# Tuning a nanobody against a bacterial anti-sigma factor antagonist

The target, an anti-sigma factor antagonist: MAMRGSLVIGLNTDLDHHLADEIREVIDEVVEERGIRSIIFDFSKVTFMDSSGIGLIMGRYKKMHRTGRIAIVSPCRNVERILQISGLYKIVTVFGELGEAIESCEVHDDQICAGGGRNNAKY

The starting nanobody (VHH): QVQLQESGGGLVQAGGSLRLSCAASGNISDFFLMGWYRQAPGKEREFVAGIRRGITLYADSVKGRFTISRDNAKNTVYLQMNSLKPEDTAVYYCAATSYDGGQKYWGQGTQVTVSS

Folding the sequences together gives this model.
Amino acid sequence: MAMRGSLVIGLNTDLDHHLADEIREVIDEVVEERGIRSIIFDFSKVTFMDSSGIGLIMGRYKKMHRTGRIAIVSPCRNVERILQISGLYKIVTVFGELGEAIESCEVHDDQICAGGGRNNAKY
Amino acid sequence: QVQLQESGGGLVQAGGSLRLSCAASGNISDFFLMGWYRQAPGKEREFVAGIRRGITLYADSVKGRFTISRDNAKNTVYLQMNSLKPEDTAVYYCAATSYDGGQKYWGQGTQVTVSS
Repeated sequence: MAMRGSLVIGLNTDLDHHLADEIREVIDEVVEERGIRSIIFDFSKVTFMDSSGIGLIMGRYKKMHRTGRIAIVSPCRNVERILQISGLYKIVTVFGELGEAIESCEVHDDQICAGGGRNNAKY
Repeated sequence: QVQLQESGGGLVQAGGSLRLSCAASGNISDFFLMGWYRQAPGKEREFVAGIRRGITLYADSVKGRFTISRDNAKNTVYLQMNSLKPEDTAVYYCAATSYDGGQKYWGQGTQVTVSS
């Protein structure tokens, strides 16, 4: 059983300890096969993230051999601040809309996804 | 013993829509994760979409075109497939993972064929 490309994870509540544990279990169930290169978190309904959410993202990055790609879509201002303070911007790419994240990961399967939104933006 | 029965497959032209249903013999809120996988001829089975309370998952190839949902009253999980492409042609399998031990149950599959 294989998954190719990216896994899009829709979150419909805040990323606290409870949801972070649920996500770990679900990802492990789905992603244990080879072939996944990127995880895209849709944060459009997320208004807050605590240290459990930070740990989830960091832990997933480490499990993907640091060559995996993590995207965060539509983070609100509070989450953007948390991403900056925590240093997670060093390992995730942020997109304003889901289509941008998917397109960035699809265009070339050799090294894309990274730098699509934030790194290309005039910041 | 858990049984999953898919329905709703068929032949459709590119750009069309189909809705797959997966009826479960047990209460679907008793499963840790329910979802859909697909297998095209000569290819490995691949994840399509999954649903759990608070979480939806999609393969990137289908996000924006496919929507997974559940109806607890009908004990059924659905996959709404829009904007179908020939590349979506496959046998689609419903899958459910139980709590504790992670036992995974599979339906027998329903054929989806998308003609150009």

The binder's CDR2 pairs backbone to backbone with target residues Val8 to Asn12. Alongside runs a target helix with hydrophobic Leu19, Ile23, Val26 and Val30, bordered by acidic Glu22, Glu25 and Glu29. Numbering is sequential along each chain, not by an antibody scheme.

Nothing here is measured: structures and outcomes alike are computed predictions. Each round starts from the best design so far, called the template, and its substitutions carry forward only where stated.

## Loops around the rim

Round 1 makes S29N and R53P, and the predicted verdict is stabilizing for binding. Binder position 29 has no stable contact before or after, and Pro53 only grazes target Glu22, as the arginine does. Proline may stiffen CDR2, but this round cannot separate the substitutions. Both enter the template.

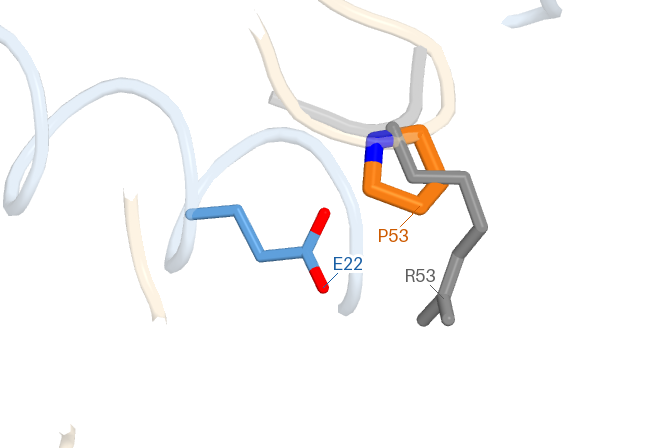
R53P beside target Glu22, with the old side chain gray, the new one orange and the target residue blue. Dashes in these pictures mark polar contacts in a single prediction; the text goes by what most predictions agree on, which may be fewer bonds.

If the binder takes on G101R in round 2, its engagement is expected to stay about the same. The arginine brushes target Asp28 and Glu29 without forming a salt bridge, while binder Asp60 loses its packing on target Ile102. The template keeps Gly101.

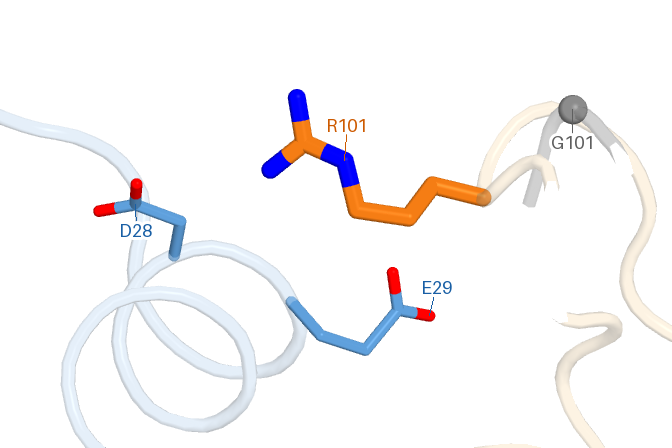
G101R near target Asp28 and Glu29, with the old binder laid onto the new pose.

Binding after Y99R, round 3, is predicted to be stronger. Neither side chain holds a target contact, though binder Leu57 gains packing on target Ile9. Extra positive charge may suit the acidic helix from a distance. Arg99 joins the template.

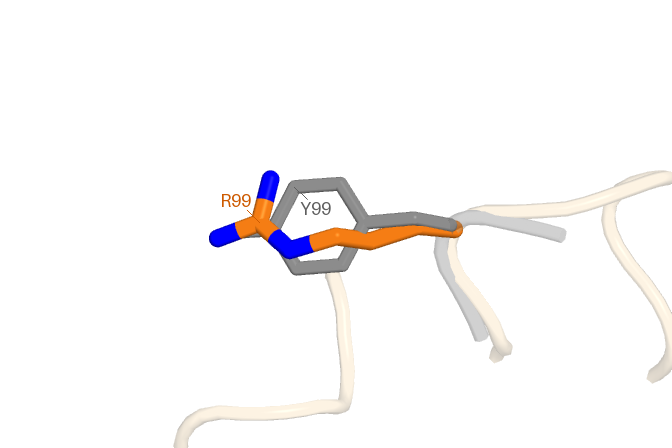
Y99R, with no target residue close enough to draw.

## The helix face and its neighboring strand

Round 4's variant, I55V with Y58I and T97R, is predicted to be far less able to bind. In the binder, Val55 keeps target Leu19 and Ile23 but loses Glu22, Ile58 adds packing on target Val8, and Arg97 trades a hydrogen bond to target Glu29 for a salt bridge. Binder Phe32 and Leu57 lose target Glu25 and Ile9, respectively. Lost packing may outweigh the gains, but no single substitution can be blamed.

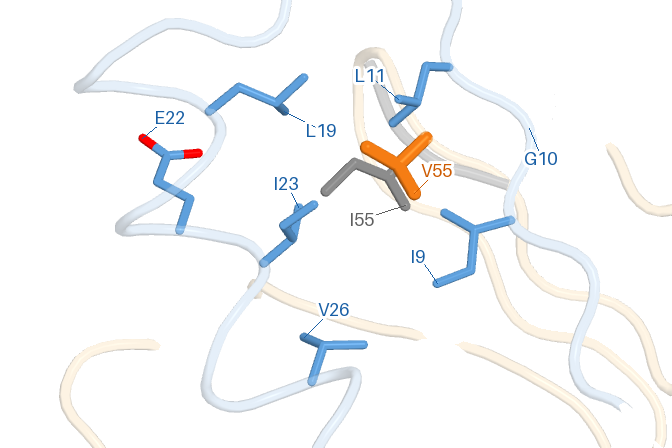
I55V among target Ile9, Leu19, Glu22, Ile23 and Val26.

Round 5 makes L33F and T56I, and the computed verdict is strongly destabilizing for binding. Binder Phe33 rests against target Val26 and Val30, where leucine only skims the helix, and binder Ile56 keeps the backbone bond to target Gly10. These contacts do not explain the drop.

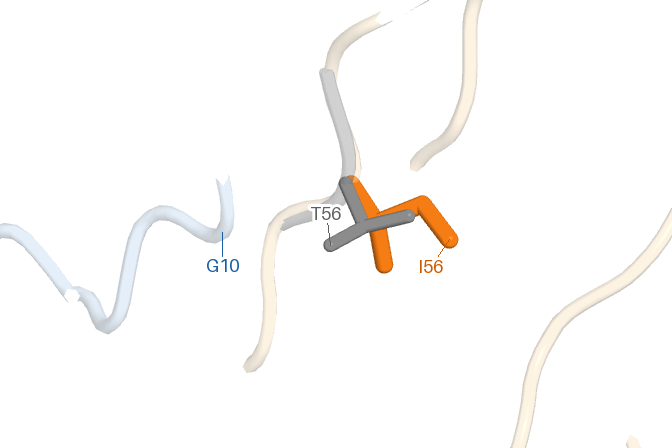
T56I opposite target Gly10.

If the binder takes on I55Y and K104Y in round 6, its engagement is expected to be severely impaired. No reliable complex emerges, so the new contacts are unknown. The template's Ile55 nestles against target Leu19, Glu22 and Ile23, and its Lys104 pairs with target Glu29. Crowding at the first site or lost charge at the second could be responsible.

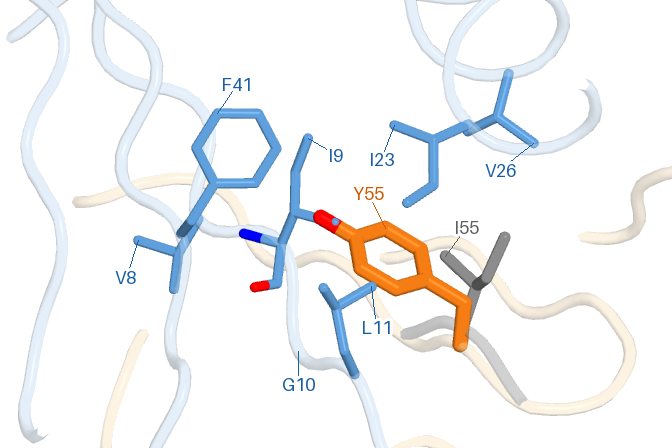
I55Y laid onto the earlier pose, near target Ile9, Leu11, Ile23 and Phe41.

Binding after L57T, round 7, is predicted to be far weaker, and again the binder cannot be placed with confidence. Its Leu57 normally covers target Leu7, Ile9 and Val26, spanning strand and helix. Threonine is probably too short and polar for that hydrophobic patch.

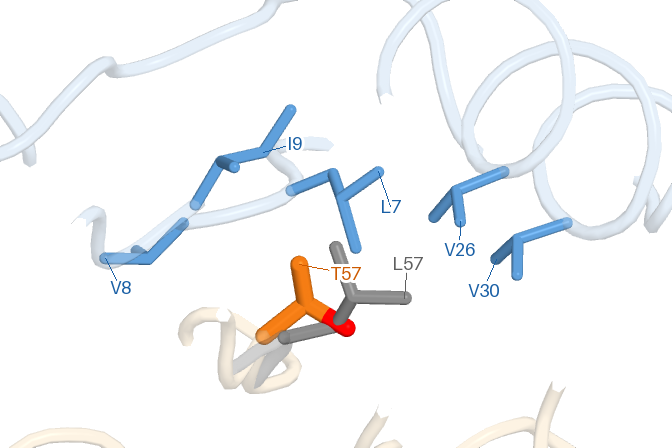
L57T laid onto the earlier pose, near target Leu7, Ile9 and Val26.

## Around target Glu22 and Glu29

Round 8's P53R variant is predicted to be far less able to bind. Either residue only grazes target Glu22. This reversal isolates the value of binder Pro53, which plausibly comes from restricting the backbone just before CDR2 pairs with the target.

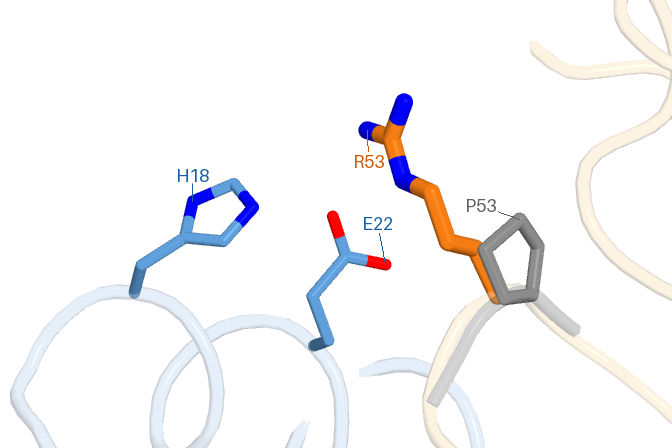
P53R near target His18 and Glu22.

Round 9 makes P53Y and T97K, modelled as strongly destabilizing for binding. Binder Tyr53 finds no lasting contact, and Lys97 replaces the hydrogen bond to target Glu29 with a salt bridge. Binder Phe32 also comes away from target Glu25 and Val26. Losing the proline may account for much of this, though the substitutions are not separated.

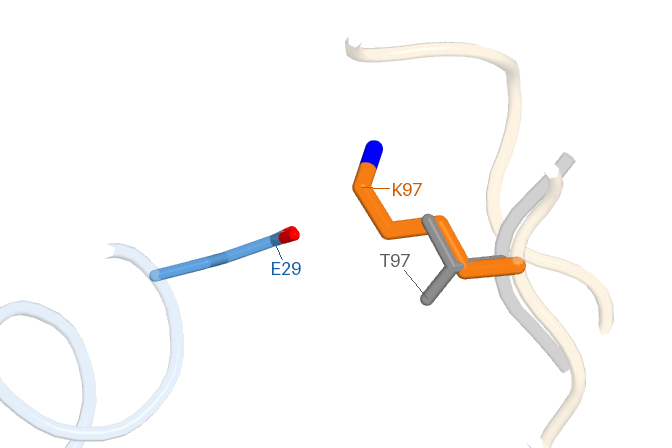
T97K beside target Glu29.

With L33F, T97S and G102R in round 10, engagement is expected to be severely impaired. Binder Phe33 meets target Val26, but Ser97 loses threonine's hydrogen bond and packing with target Glu29, and binder Arg102 finds no partner. Binder Phe32 again loses its hold on the helix. The cost could be shared among the substitutions.

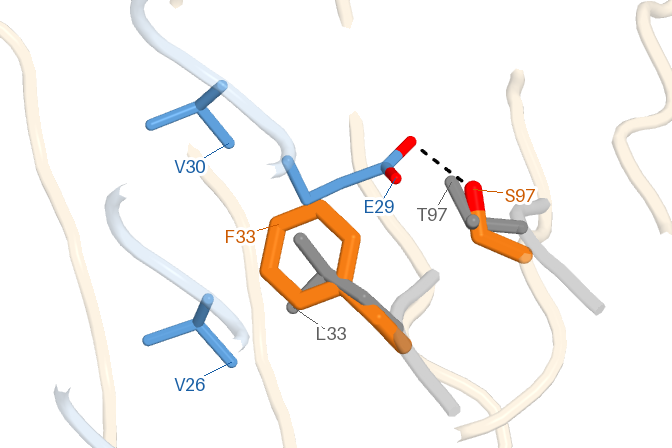
L33F and T97S facing target Val26, Glu29 and Val30.

## The paired strands

Binding after Y58E, round 11, is predicted to be weaker. The backbone bond to target Val8 survives, but binder Arg52 and Leu57 lose packing on target Glu22 and Ile9, respectively. A carboxylate may sit poorly beside that valine. Even where the backbone makes the bond, the side chain matters.

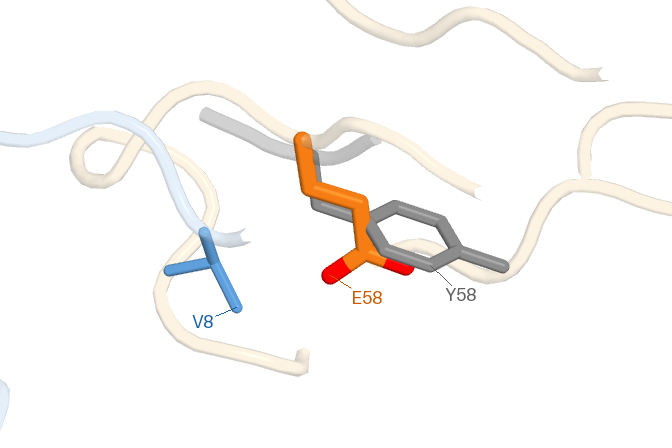
Y58E opposite target Val8.

Round 12's variant, I55V with T56I and Y58M, is predicted to be far less able to bind. The backbone bonds to target Gly10 and Val8 persist. Binder Val55 now touches target Leu11 and Ile23, giving up Leu19 and Glu22. Valine may underfill this site, although it is not tested alone.

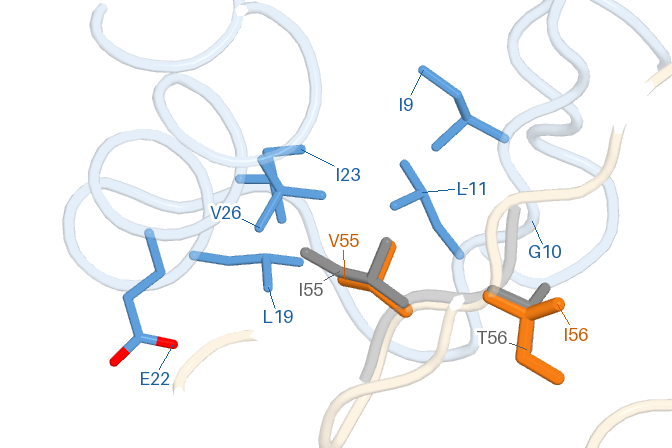
I55V and T56I near target Gly10, Leu11, Leu19 and Ile23.

## The loops and the acidic flank

Round 13 makes N29D, F32L and P53G, and the computed verdict is destabilizing for binding. Binder Leu32 retains the packing on target Glu25 and Val26, while binder Asp29 and Gly53 make no stable contact. Binder Arg52 gains a salt bridge to target Glu25, but Leu57 loses target Ile9. A more flexible CDR2 is one possible cause.

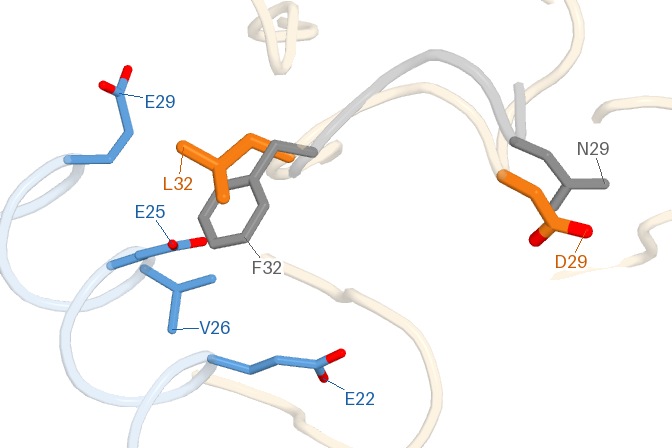
F32L and N29D with target Glu22, Glu25, Val26 and Glu29.

If the binder takes on T97R alone in round 14, its engagement is expected to be impaired. Arginine still packs against target Glu29 and forms a salt bridge, but threonine's hydrogen bond goes, as does binder Arg52's packing on target Glu22. A close fit seems to matter more here than complementary charge.

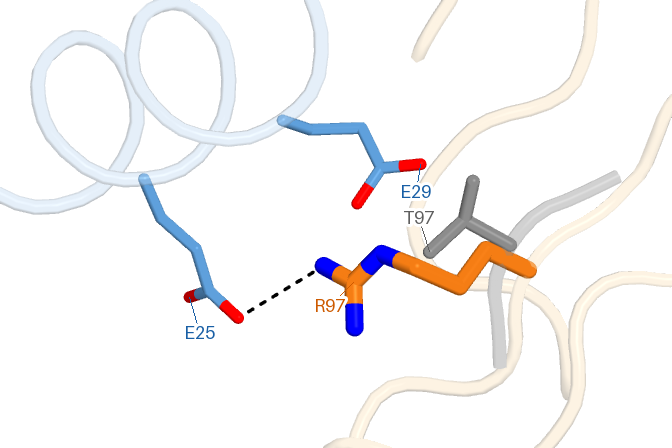
T97R near target Glu25 and Glu29.

Binding after P53G and S98T, round 15, is predicted to be far weaker. Neither new residue holds a target contact, and binder Arg52 again loses packing on target Glu22. This fits a structural role for the proline, though S98T may contribute.

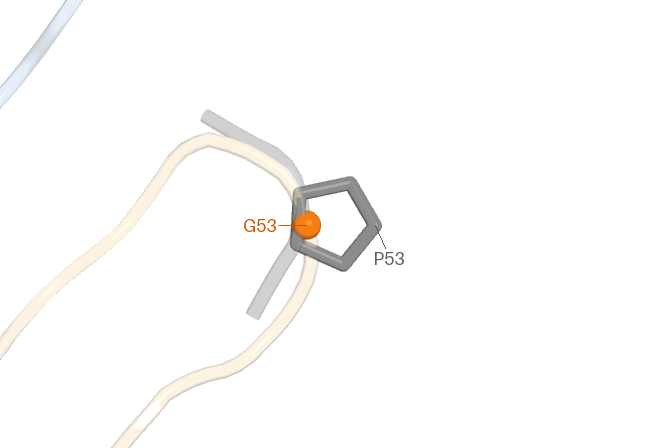
P53G, with no target residue near enough to draw.

Round 16's variant, Y58F with A59V and K104E, is predicted to be far less able to bind. Binder Phe58 keeps the backbone bond to target Val8, and binder position 59 still just brushes target Ser6. The likeliest culprit is K104E, which turns a salt bridge with target Glu29 into a meeting of negative charges, but it is not isolated.

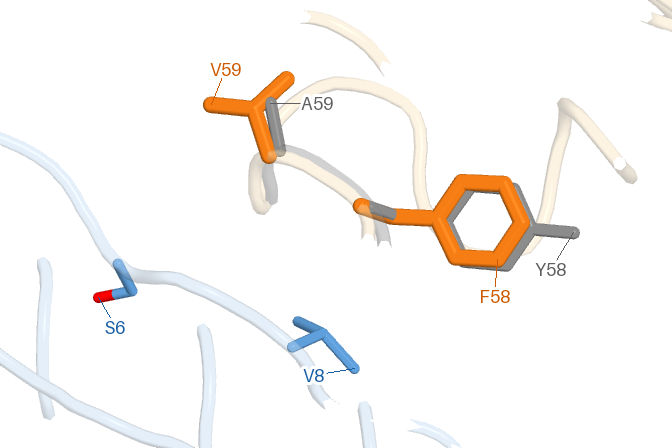
Y58F and A59V beside target Ser6 and Val8.

## The CDR2 turn and its surroundings

Round 17 makes G54D, G101R and G102S, and the predicted verdict is stabilizing for binding. Binder Asp54 keeps the backbone bond to target Asn12 and adds packing on Thr13. Binder Arg101 now lies against target Glu25 and forms a salt bridge with Glu29, while binder Ser102 has no lasting contact. Framework Arg45 gains a backbone hydrogen bond to target Arg34.

G101R alone is about neutral on an earlier template, so either it needs this context or the other substitutions supply the gain. All three enter the template.

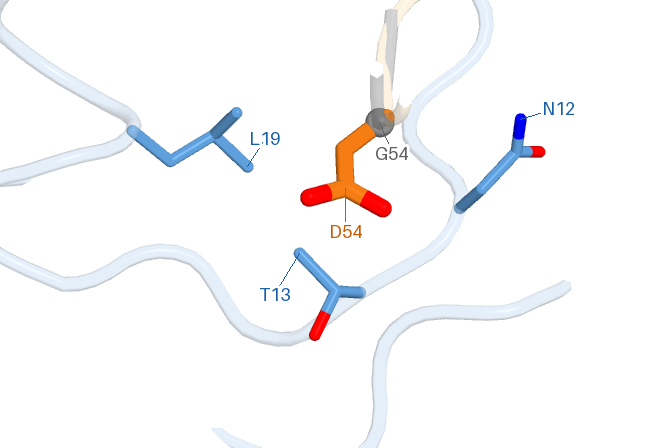
G54D near target Asn12, Thr13 and Leu19.

With L33N, D54S and I55W in round 18, engagement is expected to be severely impaired. Binder Asn33 scarcely reaches target Val26, and binder Ser54 exchanges packing on target Thr13 for a hydrogen bond to Glu22. Binder Trp55 contacts target Leu19, Ile23 and Val26, while binder Phe32 and Arg45 lose target Glu25 and Arg34, respectively. The bulky indole may shift the interface, though the other substitutions could contribute.

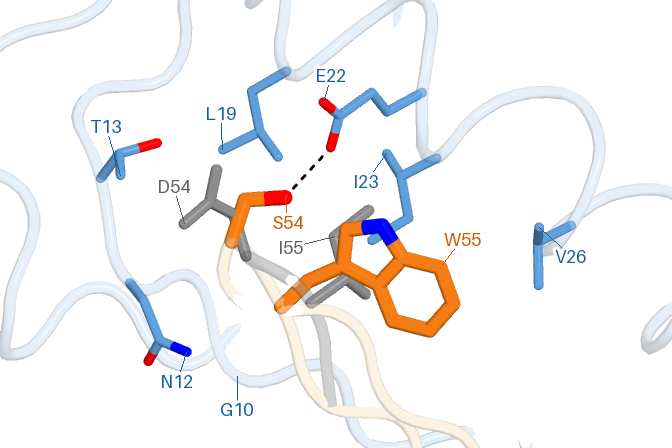
I55W and D54S among target Asn12, Thr13, Leu19, Glu22, Ile23 and Val26.

## The whole interface

The best design is the round 17 template, carrying S29N, R53P, G54D, Y99R, G101R and G102S: QVQLQESGGGLVQAGGSLRLSCAASGNINDFFLMGWYRQAPGKEREFVAGIRPDITLYADSVKGRFTISRDNAKNTVYLQMNSLKPEDTAVYYCAATSRDRSQKYWGQGTQVTVSS

It is predicted to bind far better than the starting nanobody, with a confidently modelled interface.

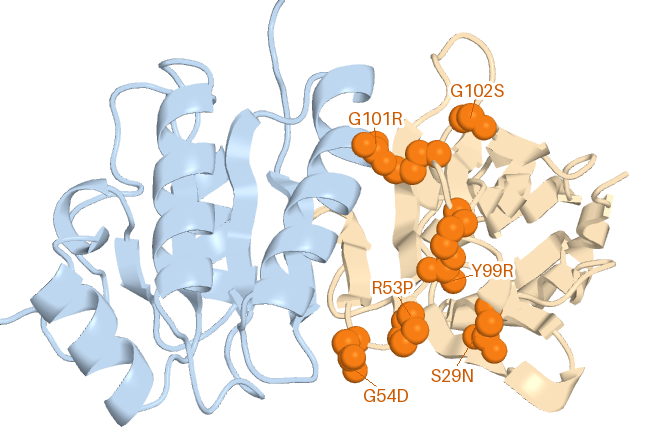
The final complex, with the target pale blue, the binder pale orange and side chains that differ from the start as orange spheres.

The predictions favor a binder that pairs its backbone at positions 54, 56, 58 and 60 with target Asn12, Gly10, Val8 and Ser6, preceded by proline at 53. Medium-sized aliphatic side chains, binder Ile55 and Leu57, fill the hydrophobic surface between strand and helix. Binder Phe32 and Phe47 extend that packing, and Lys63 rests on target Val8 and Leu98.

Along the acidic flank, they favor positive charge in particular places: binder Arg52 at target Glu22, binder Arg101 at target Glu29, and binder Lys104 at target Glu29 and Glu33. Binder position 97 does best with a compact, hydrogen-bonding threonine.

Single substitutions argue against arginine at binder positions 53 or 97, threonine at 57 and glutamate at 58. With less certainty, combined ones argue against resizing the binder's Ile55, placing phenylalanine at 33 or isoleucine at 56, and removing the positive charge at 104.